# Fitting a helical minibinder to the polar loops of ArsC2

How does a small protein grip a surface that water already suits? This site on the arsenate-mycothiol transferase ArsC2, from an unclassified Candidatus Heimdallarchaeota, is rich in charged and polar residues, many of them in loops. A binder has to make up for the water it displaces by supplying well-placed partners and a close fit.

The target sequence: MNKQQILFLCSHNSARSIMAEALTNHFLSDKFEAQSAGIEKTQVRSKTKIVLEELGINSSKLYSKHLNDFVQKEIDHVVTVCDFANEFCPTFPKAKNFHHWSFPDPSKFEGTDEEVENYYRKIRDEIKDKILSFGKNF

The starting binder, 66 residues long: NRRERLERARARAIRGLGNAIGRYLEARRKAAERGMTDDAREDIEIYRLAVAFWLRELIRTLRAMQ

The predicted pose of the binder on its target:
């Protein structure tokens, strides 16, 4: 029994791609093994961890990675989750499928602390809906 | 070829560095105007890490081209 290998990418690997990794491993672990990376290795944002833990996901093992850790790996699906269709993303020669699922950057949302956290929650739920819909095909 | 690959990597690193510096400076400007909240500290640190990343990539690429 081999799980599909899926890699989620965004610029900083601090919010959206982290959410996609964590949600996939939590809800679709029977079908996928998910990882995430960024163009730039930075750190996971606090509100990313907060909204994931609300769903019972342990955030302590989540960390930011650079996509070069993955360019030589055999990956069934490479998924970009932000709008950076420019020359920052390198070719993945061993990847089988490429997808682009655009989500707004929640770290750019301005408001009260509660409003910002609610926006992170909104983006989390949009990503969850997308991965569940995608997972129905497997 | 190898030379073309390195030239593309250099161009990518220069663009990445410029973008990261701009975002870093914007994050610091916003913190100075609005206060050093926890979110502001995170933005500054994330963009500082991005600057450091692209600087290392640029140096690595320039050394490989020598």

Every structure and binding outcome here is computed rather than measured. Each variant adds mutations to the running best, which at first is the starting design. Mutations always refer to the binder.

## 1. What do proline at 39 and glutamine at 42 do?

With D39->P and E42->Q, the variant underperforms the start by a wide margin in silico. In the binder's second helix, D39 originally forms a salt bridge with target K47, while E42 hydrogen-bonds to target S46. The variant has no reliable predicted pose. Lost negative charge and proline's backbone constraints are both plausible causes.

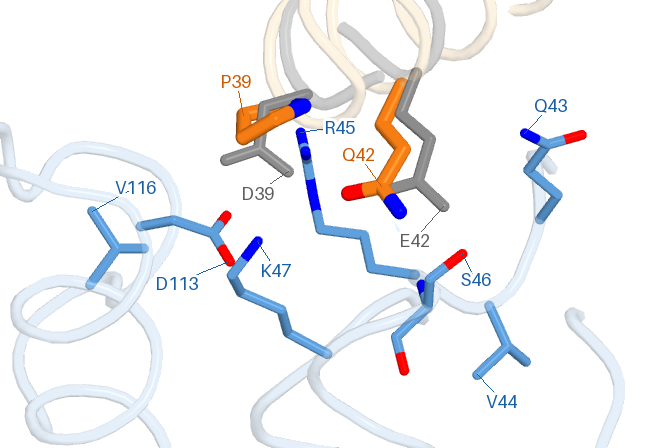
D39->P and E42->Q overlaid on the starting pose near target R45, S46 and K47, with old side chains gray, new ones orange and target residues blue. Throughout, dashed lines are the polar contacts of just the one model drawn; some don't hold up in repeat predictions, and the text doesn't count them.

## 2. Can glutamine and alanine replace two branched side chains?

I46->Q with L49->A underperforms in silico. Midway along helix 2, I46 rests against target H12, T42, Q43 and R45, and L49 against T42 and Q43. Q46 gains hydrogen bonds to target H12 and S14, but neither new residue reaches Q43. The added bonds apparently do not repay the lost packing.

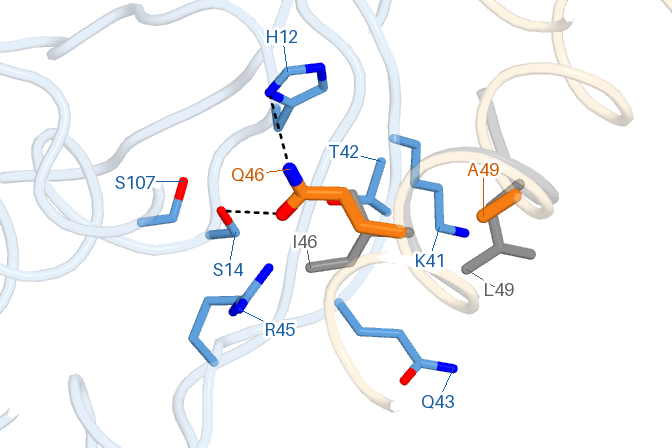
I46->Q and L49->A beside target H12, S14, T42 and Q43.

## 3. How do leucine at 43 and methionine at 53 fare?

D43->L and F53->M together underperform heavily in silico. Leucine cannot keep D43's salt bridge to target R45, and methionine replaces a ring lying against target E40 and H66. No dependable arrangement of the complex emerges, so the cost cannot be assigned to either mutation.

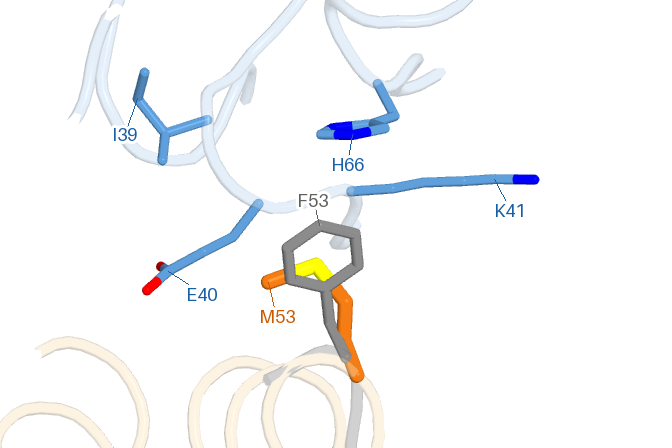
F53->M overlaid on the starting pose near target E40, K41 and H66.

## 4. What happens with histidine at 23 and lysine at 53?

The R23->H, F53->K variant underperforms the start in silico. On helix 1, H23 hydrogen-bonds to target K108, where arginine had brought like charges together. K53 lies along target E40 and K41, giving up the contact with H66. These contacts do not clearly explain the decline.

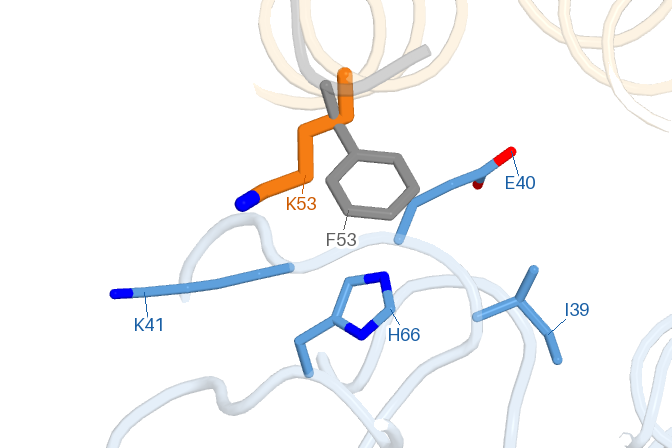
F53->K beside target E40, K41 and H66.

## 5. What about glutamate at 15 and serine at 53?

R15->E with F53->S outperforms the start by a wide margin in silico and becomes the running best. Position 15 on helix 1 goes from grazing target F88 to having no stable contact. S53 leaves target H66, fits against E40 and K41, and hydrogen-bonds to the K41 backbone.

Elsewhere, binder E42 loses its packing against target S46 but gains a salt bridge to R45. Binder R12 now hydrogen-bonds to the target's F88 backbone, and binder E57 to target N68. A smaller residue at 53 may let the helix settle better, although its effect is not isolated.

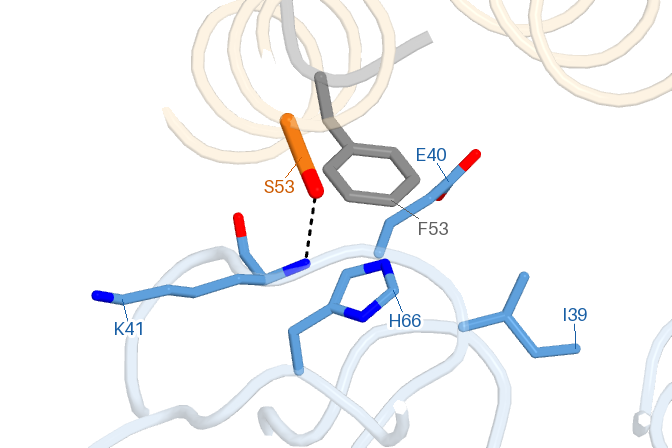
F53->S beside target E40, K41 and H66.

## 6. Do asparagine at 49 and tyrosine at 54 suit the site?

Carrying L49->N and W54->Y, the variant greatly underperforms the running best in silico. L49 had covered target T42 and Q43, while W54 lay against target I39 and E40 and hydrogen-bonded to E40. The smaller replacements may cover this loop poorly, but there is no trustworthy pose to check.

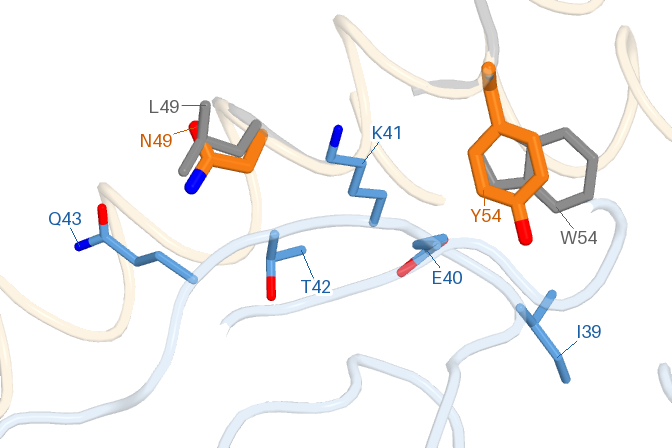
L49->N and W54->Y overlaid on the running best's pose near target I39, E40, T42 and Q43.

## 7. What follows from tyrosine at 23 and lysine at 42?

R23->Y plus E42->K underperforms severely in silico, with no convincing placement on the target. In the running best, R23 pairs with target E40 and E42 with target R45. Neither replacement can keep its salt bridge, and lysine probably adds repulsion from R45.

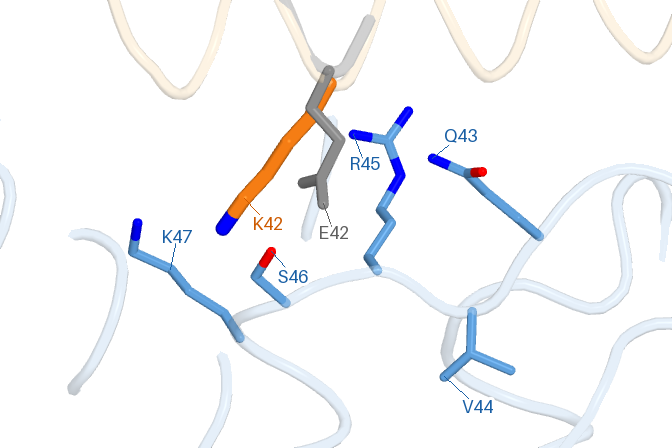
E42->K overlaid on the running best's pose near target R45, S46 and K47.

## 8. How do rings at 42 and 56 behave?

Together, E42->H and R56->Y underperform by a large margin in silico, leaving the pose uncertain. R56 had only brushed target K41, whereas E42 engaged target R45 and S46. That makes the loss of glutamate the likelier cause, since a mostly neutral histidine is a poor partner for arginine.

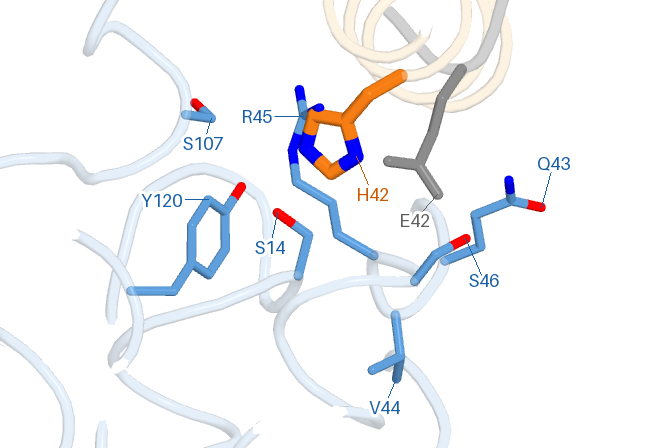
E42->H overlaid on the running best's pose near target R45 and S46.

## 9. What do serine at 45 and tryptophan at 49 change?

The E45->S, L49->W variant strongly underperforms in silico and has no reliable binding geometry. E45 had made only glancing contact with target Q43, while L49 sat against T42 and Q43. Tryptophan may be too bulky for that spot, and serine may also make the helix less stable.

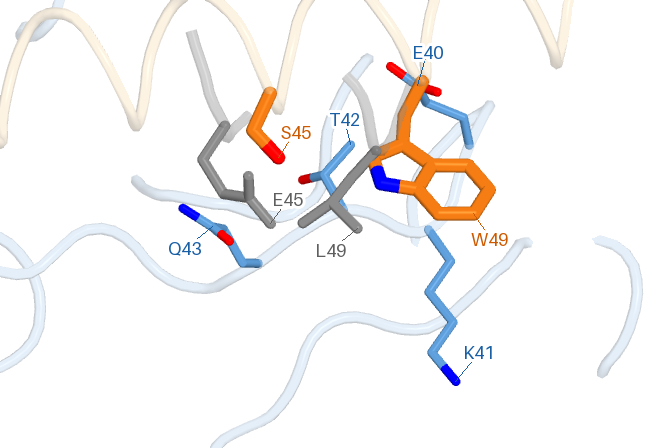
E45->S and L49->W with target K41, T42 and Q43.

## 10. How does the site respond to leucine at 23 and tyrosine at 50?

R23->L and A50->Y underperform sharply in silico. L23 loses the salt bridge to target E40. Y50 touches E40, as alanine did, and also reaches target H12, but binder W54 loses its hydrogen bond to E40 and binder E42 its salt bridge to target R45. The larger ring may be pushing other partners out of alignment.

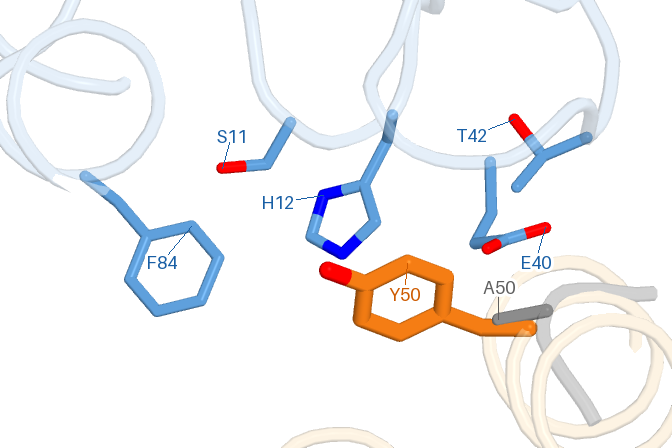
A50->Y beside target H12, E40 and T42.

## 11. What about arginine at 42 and glutamine at 50?

With E42->R and A50->Q, the design underperforms greatly in silico, and its position on the target is unresolved. Arginine would put a positive charge beside target R45, and glutamine needs more room than the alanine tucked against target E40. Either could account for the result.

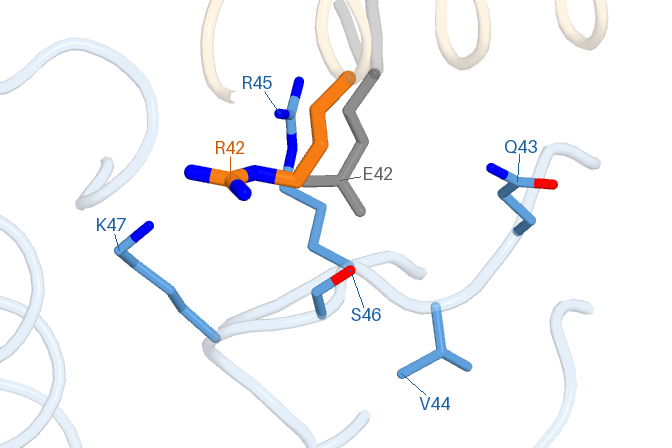
E42->R overlaid on the running best's pose near target R45, S46 and K47.

## 12. What do arginine at 15 and glutamine at 49 do?

E15->R with L49->Q outperforms the running best in silico, and both mutations are carried forward. Where E15 had no lasting contact, the restored R15 forms a salt bridge with target E87 and leans on F88. Q49 keeps leucine's packing against target T42 and Q43 and adds hydrogen bonds to Q43's side chain and backbone. Binder W54 also reaches F88, though binder R12 loses its hydrogen bond there. Either mutation could supply the gain.

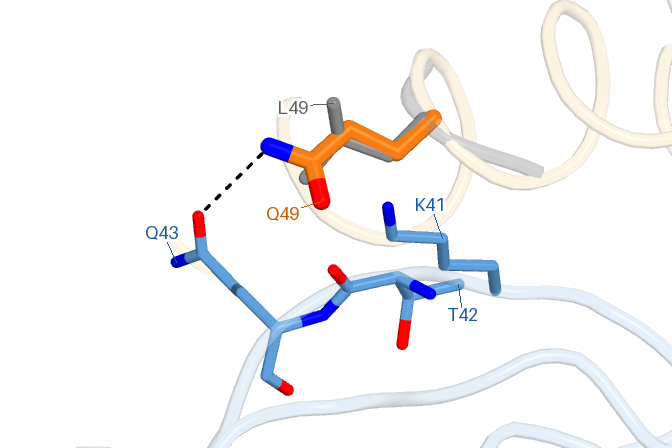
L49->Q beside target K41, T42 and Q43.

## 13. Can serine at 49 and lysine at 54 serve the same loop?

The pair Q49->S and W54->K underperforms heavily in silico. S49 touches target T42 but no longer reaches Q43. K54 makes a salt bridge with target E40 while giving up tryptophan's contacts with I39 and F88. Binder E42 also loses its salt bridge to target R45, and binder S53 its bond to the K41 backbone. New charge pairing seems unable to offset these losses.

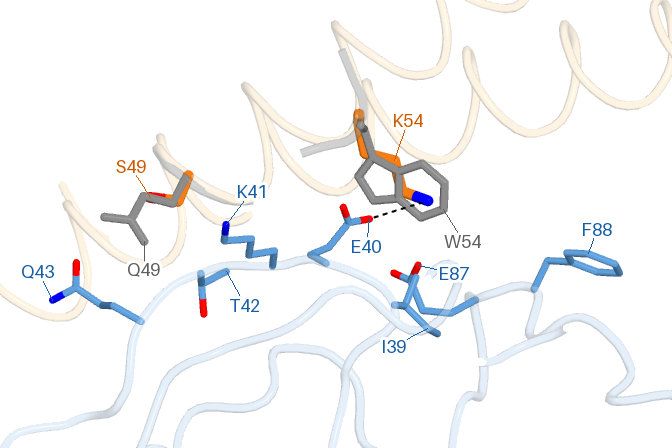
Q49->S and W54->K among target I39, E40, T42, Q43 and F88.

## 14. How do glutamate at 47 and leucine at 49 fare?

Combining Y47->E and Q49->L outperforms the running best in silico, and this variant takes its place. Y47 had only skimmed target H12 and R45, whereas E47 hydrogen-bonds to H12, despite sitting near the like charge of target E40. L49 gives up the hydrogen bonds to target Q43 but retains the packing. The H12 bond may drive the gain, or leucine may simply cost less to bury than glutamine.

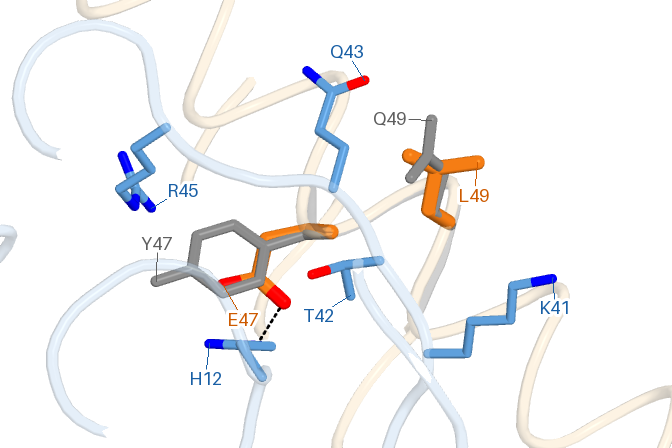
Y47->E and Q49->L beside target H12, T42, Q43 and R45.

## 15. What happens when 42 and 57 become neutral?

E42->Q with E57->F underperforms in silico. Q42 keeps the hydrogen bonds to target S46 and still touches R45, but the salt bridge is gone. F57 loses glutamate's contact with target H66 and its hydrogen bond to N68. Charge at 42 may matter, though this variant cannot separate the two effects.

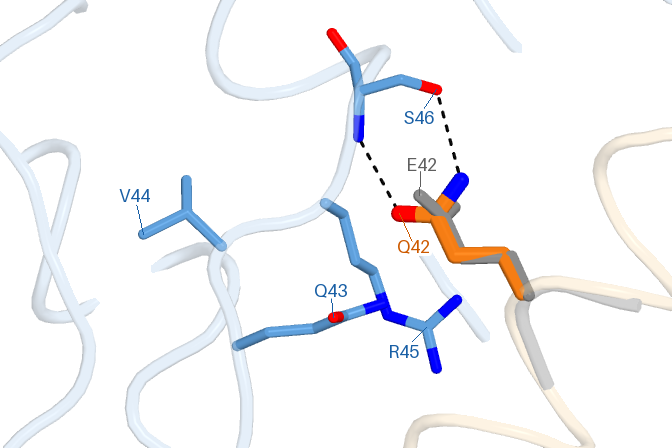
E42->Q beside target R45 and S46.

## 16. What do threonine at 57 and valine at 61 do?

E57->T and T61->V leave the variant roughly level in silico with the running best, which stays in place. T57 loses the hydrogen bond to target N68 and scarcely meets H66, while position 61 has no persistent contact either way. E57's contacts therefore look dispensable, which points toward E42->Q in the previous variant, unless phenylalanine carries its own penalty.

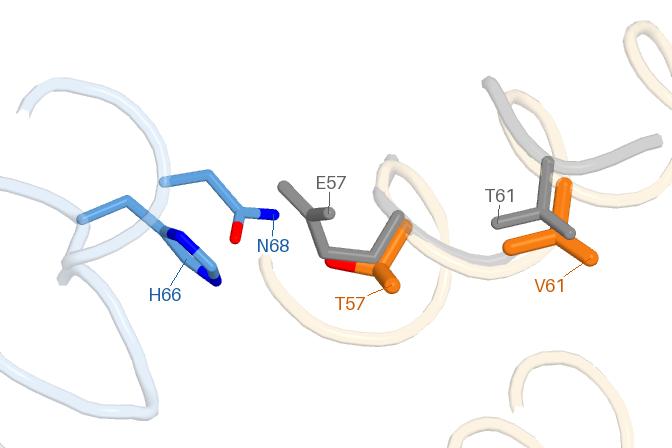
E57->T and T61->V with target H66 and N68.

## 17. Do histidine at 49 and lysine at 50 suit the loop?

The L49->H, A50->K variant underperforms by a wide margin in silico and yields no credible pose. Lysine could in principle pair with target E40, but it may not fit where alanine sat. Histidine also puts a rigid, polar ring where leucine met target T42 and Q43.

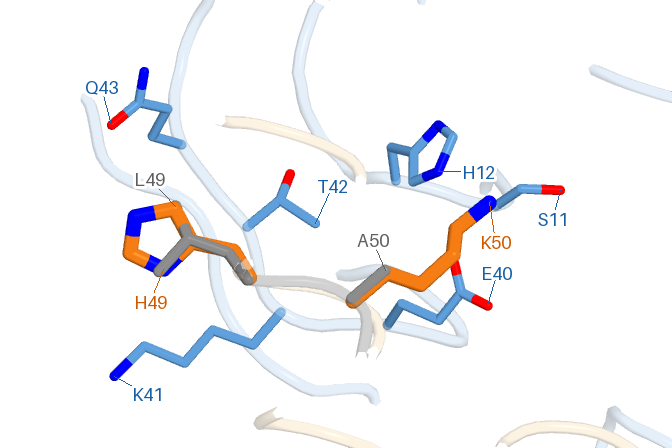
L49->H and A50->K overlaid on the running best's pose near target E40, T42 and Q43.

## What does this target want from a binder?

The best design overall is variant 14: NRRERLERARARAIRGLGNAIGRYLEARRKAAERGMTDDAREDIEIERLAVASWLRELIRTLRAMQ

It far outperforms the start in silico and has a confidently predicted interface. Because positions 15 and 49 return to their original residues, it differs only by Y47->E and F53->S.

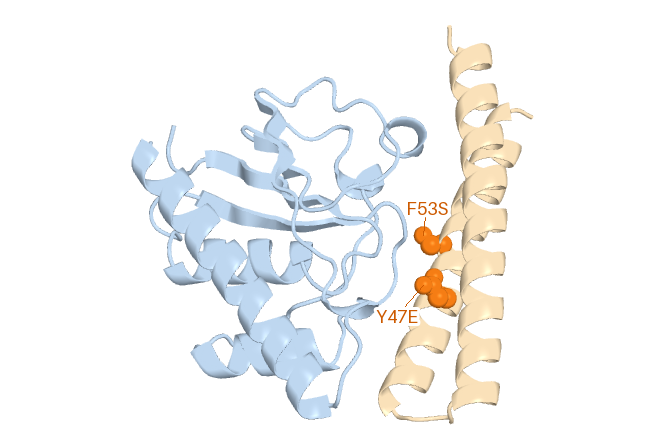
The final complex, with the target pale blue, the binder pale orange, and the Y47->E and F53->S side chains as orange spheres.

The predictions favor laying binder helix 2 along the target stretch from I39 to K47. Since mutations come in pairs, preferences at single positions remain inferences. The packing comes from branched I46, small A50, aromatic W54 and a medium-sized residue at 49, either leucine or glutamine, that reaches target T42 and Q43. Serine is favored at 53, where it bonds to the target's K41 backbone.

Around this center, the favored designs match polar partners. Binder D39 faces target K47, binder E42 and D43 face R45, and binder E47 bonds to H12. From helix 1, R15, R23 and R34 pair with target E87, E40 and E110, respectively, while R12 rests on F88. Positions 57 and 61 appear more forgiving.

The predictions argue against removing or reversing the charge at 42, enlarging 50, putting a ring or a short side chain at 49, and trading the packing of I46 or W54 for new polar contacts.